# Mutations at the interface of a minibinder with RuvC

The target was the crossover junction endodeoxyribonuclease RuvC from a Pseudomonadota bacterium, an enzyme that cleaves Holliday junctions in DNA. Its binding site comprised helices in the C-terminal half of the chain, with adjoining loops and the edge of a sheet. The binder was a 75-residue minibinder with two helices. All structures and binding effects reported here were computed, and only experiments could confirm them.

Target sequence: MISRASRIIAIDPGIRVTGYGILEKRGEKMIVLASGTIRNTPRLSHAKKLAHIHSSVSDLLEEYLPRGFVLEDIFYRKNIKSTVTLGEVRGICSLAAAQRDIPVTTYAARRVKKAVVGNGGADKSQVQKMVQILLDLEEPPTPLDVSDALALGITYFHDILIFPSEK

Starting binder sequence: DKEEKEEKKKELKEYIKEFAEYMKRILKKIEELEKEKKKDHKNKKKIQKEIDFYIDFFNFFKYKYYLAKKLLKKL

Co-folded model of the target and the binder:
């Protein structure tokens, strides 16, 4: 039997800005324990930017002890270099989870939009408004990197309505 | 089996409550927009489009709500 984690971290990866959310399902409520961004200055070397993200994610894992890790699936960006960089960031995030034996779940952007809004073509402001309502937040989550991370977390908890696959 | 069914029943009951709460929040948002529409004649169409979006959002969770209820009855 595979049980879903009640506390998860969700990551919207990016070399300059990585969004995160720590969410916990408590009965019929989803609670945001923490959310924010990991920011790199442009002056850091590429390797140091990756190191900063890895250590920041590791610190969050140590502080909140989630048992699930949710990551946006890779997609083509403006060009090949940007896509490779996204893959690198996703890789070091997955590494941090694997080092702590935390399973990683991934979702494509279209799947997240369907789960949160019911429409895979929704724009980012629509997703942001829905995240605010679903999590009962006073203000829309900002920046959009945080909103996207929280949407990943909502998707994880709402995906449980189908029976888990044996594989 | 019997223990897994009871766990699933509890989960479905929790989702039913969760989705009902979302429907309440969405209706409150629609109500706020209806009031704004009455005040703002210049932007009536724009506000109505936003209301229509939240109605679609409400219906999405209404569908999930009744789906969860249907699944619960089958367990």
């Amino acid at each position: 039997m595979i049980s879903r984690a009640s506390r998860i971290i969700a990551i919207d990866p990016g070399i300059r800005v990585t969004g995160y959310g720590i969410l916990e399902k408590r009965g019929e409520k989803m609670i945001v324990l923490a959310s924010g961004t990991i920011r790199n200055t442009p002056r850091l070397s590429h390797a140091k930017k990756l190191a900063h993200i890895h250590s920041s994610v590791s610190d969050l894992l140590e502080e909140y002890l989630p048992r699930g890790f949710v990551l946006e699936d890779i997609f083509y960006r403006k060009n090949i270099k940007s896509t490779v960089t996204l893959g690198e960031v996703r890789g070091i995030c997955s590494l941090a989870a694997a080092q702590r034996d935390i399973p990683v779940t991934t979702y494509a952007a279209r799947r997240v939009k369907k789960a949160v809004v019911g429409n895979g073509g929704a724009d980012k402001s629509q997703v942001q408004k829905m995240v605010q309502i679903l999590l009962d937040l006073e203000e829309p989550p900002t920046p959009l990197d945080v909103s996207d991370a929280l949407a990943l977390g909502i998707t994880y908890f709402h995906d449980i309505l189908i029976f888990p696959s044996e594989k | 089996d019997k223990e897994e069914k009871e766990e699933k029943k509890k989960e479905l009951k929790e989702y039913i409550k969760e989705f009902a709460e979302y429907m309440k929040r969405i209706l409150k948002k629609i109500e706020e927009l209806e009031k704004e529409k009455k005040k703002d004649h210049k932007n009536k169409k724009k506000i109505q489009k936003e209301i229509d979006f939240y109605i679609d959002f409400f219906n999405f969770f209404k569908y999930k709500y009744y789906l969860a209820k249907k699944l619960l009855k089958k367990l």

Each step mutated the working design, the best so far, and was compared with it.

## Step 1: L12K and F53G

Binder Leu12, in helix 1, had no lasting contact, while Phe53, in helix 2, rested against target Val117, Gln126 and Met130. With both mutations, the binder was predicted to grip about as tightly as the working design, which was retained. Lys12 grazed target Ile160, and Gly53 lost the ring's contacts. Binder Ile26 and Phe61 now reached target Met130, perhaps compensating.

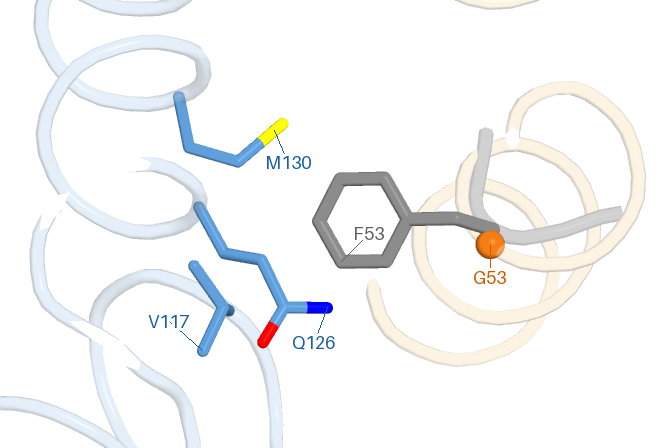
F53G beside target Val117, Gln126 and Met130, with the old side chain gray, the new one orange and target residues blue. Here and below, any dashes link polar atoms that lie close in one sampled model; the text follows the consensus of the predictions, so the two can differ.

## Step 2: K8A and R25Q

In binder helix 1, Lys8 did not engage the target, whereas Arg25 formed a salt bridge with target Asp136 and hydrogen bonds to the Ile133 and Leu134 backbone. The variant's modelled grip loosened greatly, and it was dropped. Ala8 made no contact, and Gln25 only brushed target Ile133. Shorter and uncharged, glutamine probably could not replace arginine's polar network.

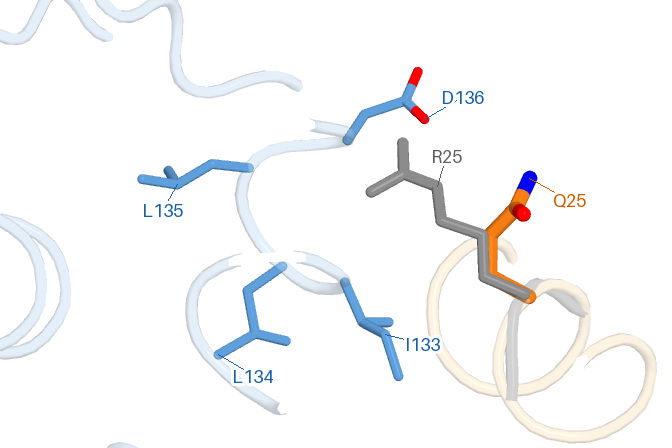
R25Q near target Ile133, Leu134 and Asp136.

## Step 3: E4F, E18K and Y54V

Binder Glu4 was free of the target. Glu18, in helix 1, paired with target Lys25, hydrogen-bonded to His158 and lay against Glu28, while Tyr54, in helix 2, covered target Met130 and Ile133. The variant was predicted to stick far worse and was discarded. Phe4 touched nothing, Lys18 kept only target Glu28, and Val54 grazed Met130. Charge reversal and lost hydrophobic cover could both have contributed, although binder Glu14 took over the salt bridge.

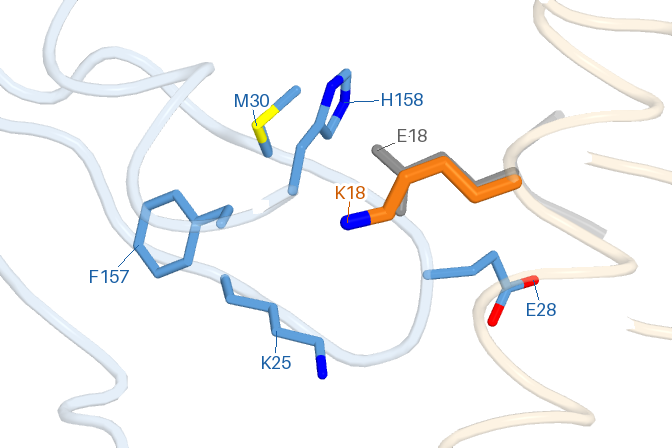
E18K among target Lys25, Glu28 and His158.

## Step 4: E4D and E50K

Binder Glu4 had no partner, and Glu50, in helix 2, formed a salt bridge with target Lys129. The variant showed poorer predicted binding and was not kept. Neither new residue held a contact. The likely cost was replacing an attractive charge pair with two lysines.

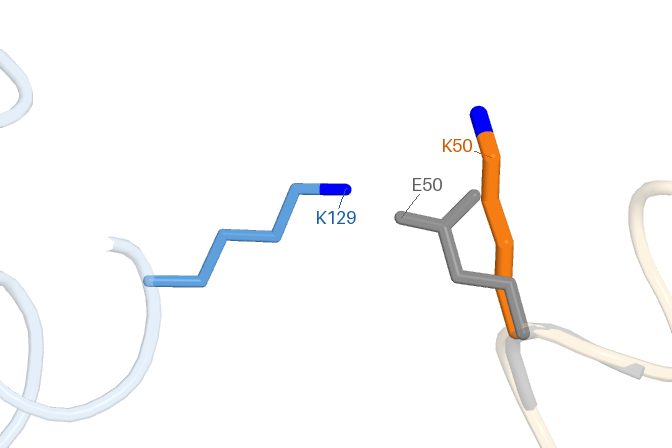
E50K and target Lys129.

## Step 5: Y15P, F53Y and Y54I

Binder Tyr15, in helix 1, hydrogen-bonded to the target Phe157 backbone and touched Ile160. Phe53 and Tyr54 flanked target Met130. With these mutations, the binder was computed to bind far worse, so the working design stood. The variant could not be placed reliably on the target. Proline lacks the amide hydrogen a helix needs and may have distorted helix 1, but its effect was not isolated.

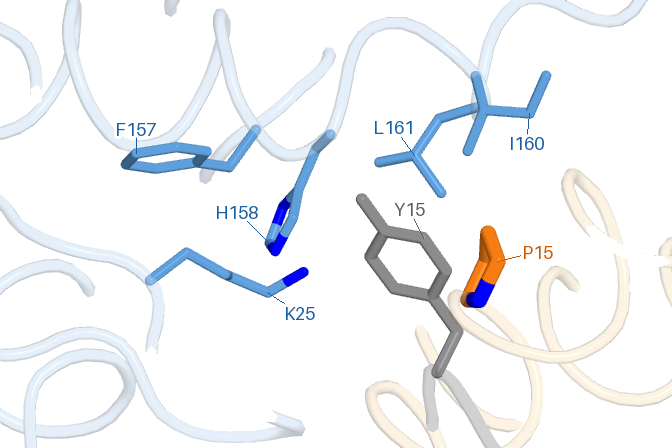
Y15P with target Phe157, Ile160 and their neighbours.

## Step 6: F60D and L71H

In binder helix 2, Phe60 lay over target Ala115, Val117 and Gly118, and Leu71 lightly touched target Leu161. The mutations were expected to weaken the complex and were rejected. Asp60 retained only target Gly118, and His71 lost contact. A small, charged side chain probably suited this nonpolar patch poorly.

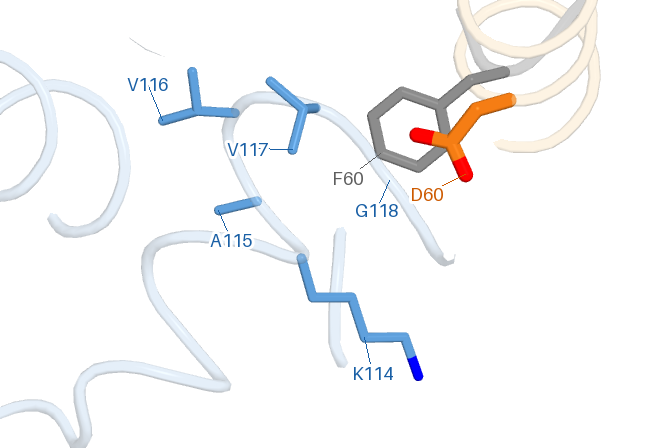
F60D beside target Ala115, Val117 and Gly118.

## Step 7: Y22F, F53Y and F60L

Binder Tyr22, in helix 1, leaned on target Leu134 and His158, while Phe53 and Phe60 shared target Val117. Once mutated, the binder was predicted to grip far more loosely, and it was set aside. Phe22 added target Met30, but Tyr53 kept only Gln126 and Leu60 lost Ala115. Thinner packing along helix 2 may have outweighed new contacts elsewhere, though such conservative changes did not readily explain so large a loss.

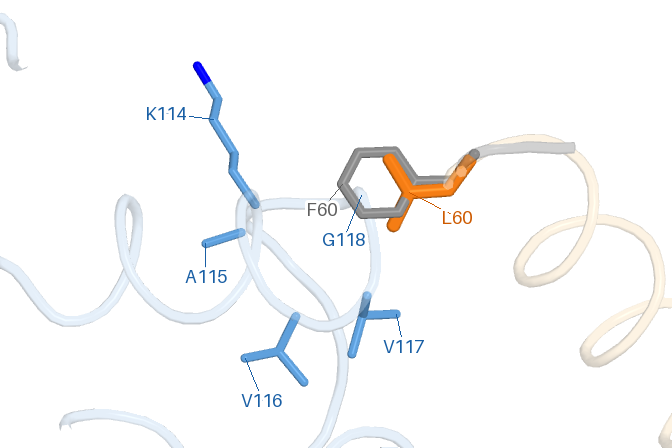
F60L against target Ala115, Val117 and Gly118.

## Step 8: E14S, I26M and F60V

In binder helix 1, Glu14 met target Gly27 and Glu28, and Ile26 skimmed Ile133. Phe60 covered the target's Ala115 to Gly118 stretch. The variant's computed grip loosened sharply, and it was dropped. Ser14 only grazed target Glu28, Met26 still skimmed Ile133, and Val60 reached only Gly118. Binder Arg25 also lost part of its network. Valine was probably too short to replace the ring, although the other mutations may have contributed.

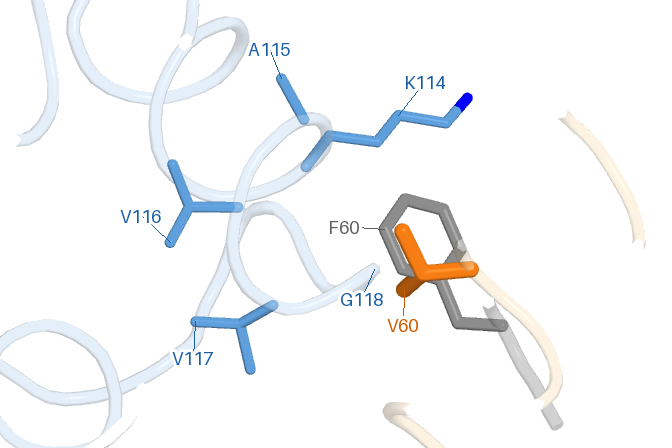
F60V beside target Ala115, Val117 and Gly118.

## Step 9: E14D, Y22V and F61Y

Binder Glu14 adjoined target Gly27 and Glu28, Tyr22 touched Leu134 and His158, and Phe61, in helix 2, also met Leu134. The variant was predicted to stick better and became the working design. Tyr61 kept target Leu134 and added hydrogen bonds to the Ala115 and Val116 backbone, while binder Lys64 also bonded to Ala115. Val22 retained only target Leu134, and Asp14 kept its neighbours, close to the like charge of Glu28. The new hydrogen bonds were a plausible source of the gain, but no mutation was tested alone.

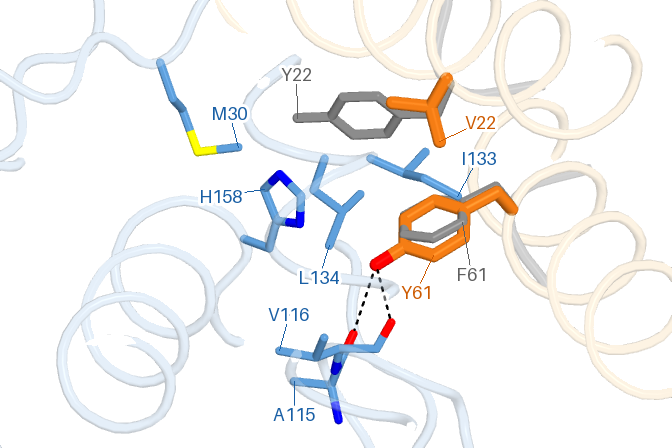
F61Y and Y22V with target Ala115, Val116, Leu134 and His158.

## Step 10: K49A and F60Y

In binder helix 2, Lys49 lacked a partner, and Phe60 lay on target Ala115, Val117 and Gly118. The variant showed essentially unchanged predicted binding and was not adopted. Ala49 made no contact. Tyr60 preserved the ring's packing and hydrogen-bonded to the target Lys114 and Ala115 backbone. The contacts did not explain why these bonds brought no net gain.

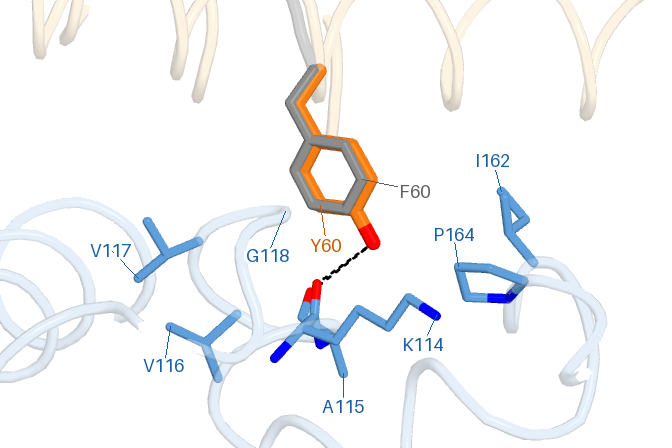
F60Y beside target Lys114 through Gly118.

## Step 11: E18L and F60Y

Binder Glu18 held target Lys25 and His158 through polar bonds, and Phe60 occupied the patch around target Val117. With both replaced, the binder was predicted to bind worse and was discarded. Tyr60 made the same backbone bonds and another to target Glu166, but Leu18 made only glancing contacts. Binder Asp14 picked up target Lys25, while Phe53 and Tyr54 left Met130. Comparison with step 10 pointed to E18L as the likely cost.

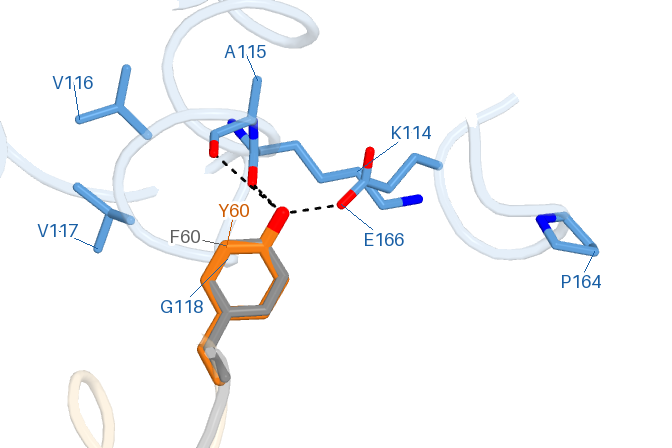
F60Y with target Lys114, Ala115 and Glu166.

## Step 12: E18L, F60Y and L75V

Binder Glu18 and Phe60 began with the same partners as in step 11, and the C-terminal Leu75 had none. These mutations were expected to weaken the complex, and the working design was retained. Val75 stayed clear of the target, Tyr60 again bonded to its backbone, and Leu18 touched only target Glu28. Binder Phe53 lost target Val117 and Met130. Removing Glu18's polar bonds again seemed costly in this background.

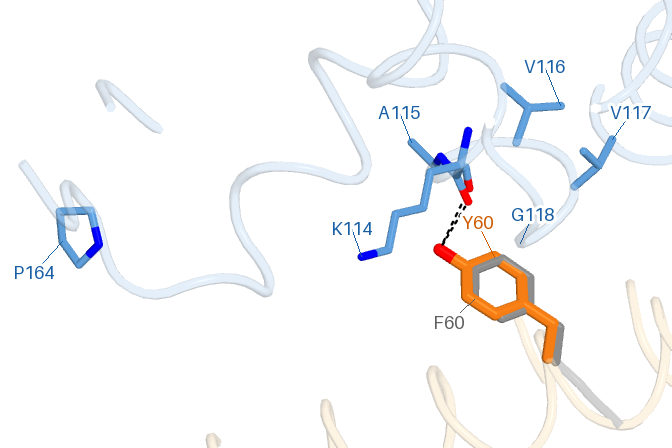
F60Y near target Lys114, Ala115 and Val117.

## Step 13: F57A and F60Y

Binder Phe57, in helix 2, contacted target Val117, Met130, Ile133 and Leu134, one turn from Phe60 on the Val117 patch. The doubly mutated binder was predicted to grip more tightly and became the working design. Ala57 touched only target Met130, which binder Tyr61 now also reached, and Tyr60 bonded to the target Lys114 and Ala115 backbone. Because F60Y had brought no gain in step 10, removing bulk at position 57 may have let the neighbouring tyrosines settle more favorably.

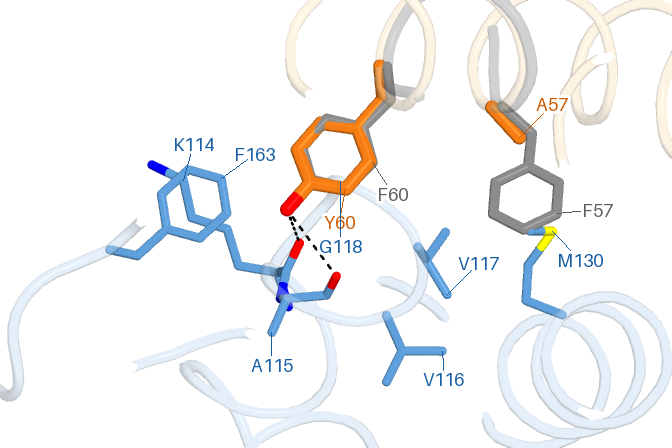
F60Y and F57A with target Lys114, Ala115, Val117 and Met130.

## Step 14: Y15F, F19M and E50D

Binder Tyr15 now touched target Lys25, Phe157 and Leu161 and bonded to the Phe157 backbone. Phe19, one turn along, met target His158, and Glu50 paired with Lys129. The variant's modelled grip neither tightened nor loosened appreciably, and it was not kept. Phe15 lost the hydrogen bond but settled against target His158 and Ile160, Met19 grazed His158, and Asp50 preserved the salt bridge. Retaining a ring and an acid apparently sufficed.

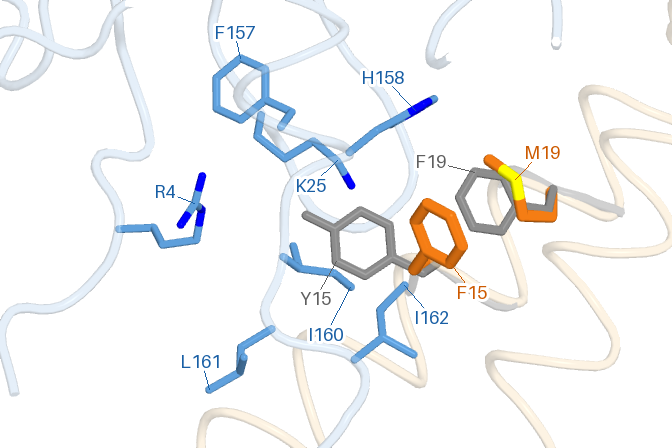
Y15F and F19M near target Phe157, His158 and Ile160.

## Step 15: Y15F, R25M and A57E

Binder Tyr15 bonded to target Phe157, Arg25 engaged Ile133 and Asp136, and Ala57 faced Met130. The variant was predicted to stick far worse and was rejected. No dependable binding geometry emerged. Since Y15F had been tolerated in step 14, the likelier causes were the loss of arginine's polar bonds, a new charge against a hydrophobic surface, or both.

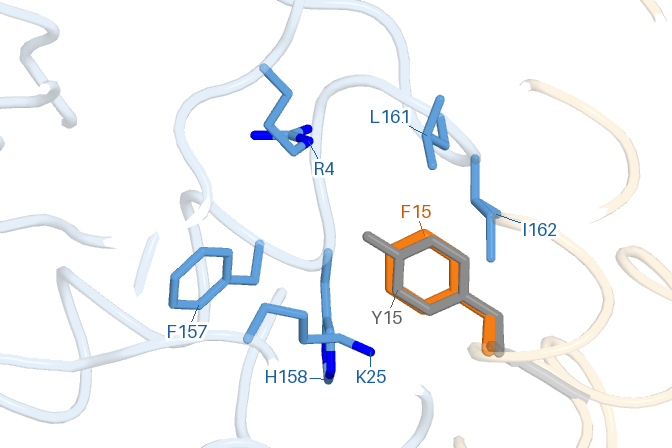
Y15F near target Phe157, His158 and Leu161, with the variant laid onto the earlier design's pose.

## Step 16: F19Y and Y63E

Binder Phe19 rested on target His158, and Tyr63, in helix 2, on target Phe163. The variant showed about the same predicted binding, so the working design stood. Tyr19 added target Ile162, Glu63 lost contact, and binder Lys64 lost its bond to target His158. These changes may have been minor or may have offset one another.

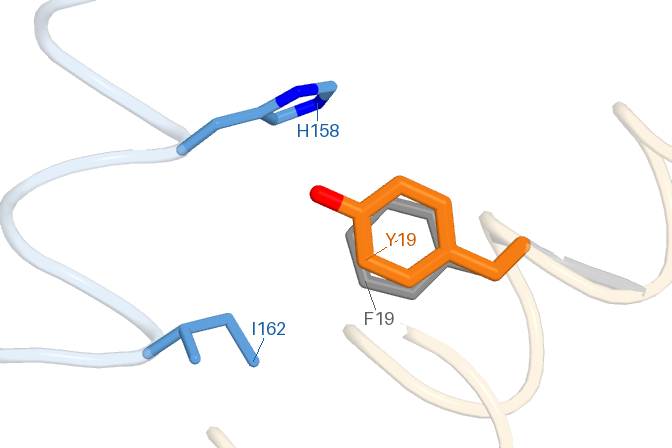
F19Y beside target His158 and Ile162.

## Step 17: E18L, Y54F and K64L

Binder Glu18 bonded to target Lys25 and His158, and Tyr54 lay along Lys129, Met130 and Ile133. Lys64, in helix 2, hydrogen-bonded to target Ala115 and His158 and touched Phe163. With all three mutated, the binder was computed to bind about equally well and was not adopted. Phe54 kept the same partners, Leu18 met target Glu28 and Met30, and Leu64 grazed Ile162. New contacts from binder Arg25, Ile26 and Lys29 may have offset the lost polar bonds, suggesting that the cost of E18L depended on context.

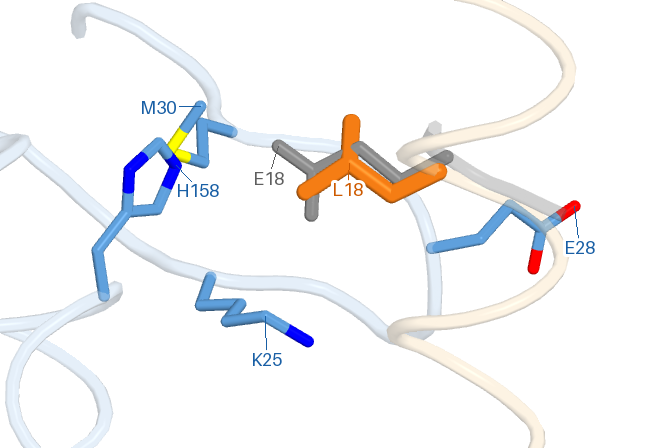
E18L among target Lys25, Glu28, Met30 and His158.

## Step 18: Y15F and L67A

Binder Tyr15 contacted target Lys25, Phe157 and Leu161, and Leu67, in helix 2, touched target Phe163. The mutations were expected to leave the complex about as stable and were not carried forward. Phe15 nestled among target Phe157, His158, Leu161 and Ile162, and Ala67 still reached Phe163. Ring packing again appeared able to stand in for the tyrosine's hydrogen bond.

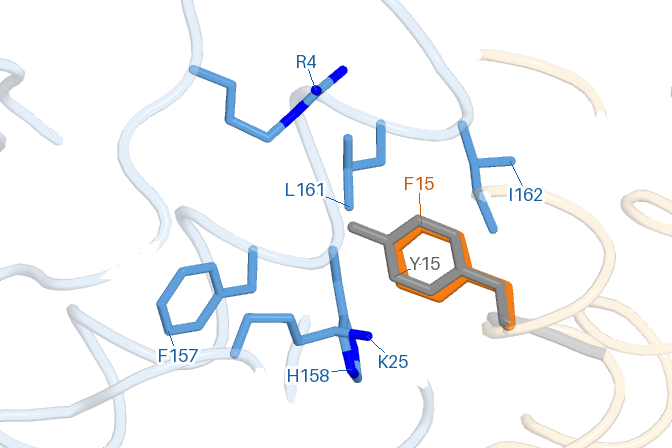
Y15F with target Phe157, His158, Leu161 and Ile162.

## The final design

The best design came from step 13 and carried E14D, Y22V, F57A, F60Y and F61Y. Its interface was modelled with confidence, and it was predicted to bind far better than the starting design.

Final binder sequence: DKEEKEEKKKELKDYIKEFAEVMKRILKKIEELEKEKKKDHKNKKKIQKEIDFYIDAFNYYKYKYYLAKKLLKKL

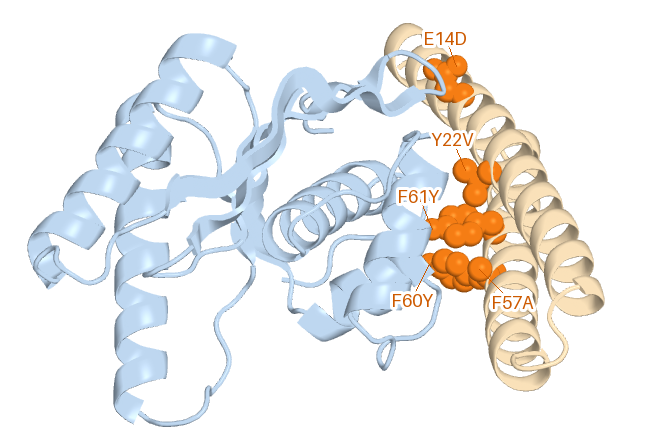
The final complex, with the target pale blue, the binder pale orange and side chains that differ from the start as orange spheres.

## What the target wants from a binder

The predictions favored tyrosines at binder positions 60 and 61, combining hydrophobic packing with hydrogen bonds to the target backbone from Lys114 to Val116. They did best with a small alanine at 57, facing target Met130. Around this core, they favored Arg25 against target Ile133 and Asp136, an acid at 50 for target Lys129, and aromatic rings at 54, over Met130 and Ile133, and at 15, near Phe157. Glu18, facing target Lys25 and His158, was the safer choice, although leucine was tolerated in one background. Valine sufficed at 22, and binder positions 53, 63, 64 and 67 each accepted a substantial change in at least one variant.

The predictions argued against replacing binder Arg25, placing lysine at 18 or 50, or using an acidic or aliphatic residue at 60. Proline at 15 and glutamate at 57 were also suspect. Because every step combined mutations, these preferences remained inferences from groups of changes.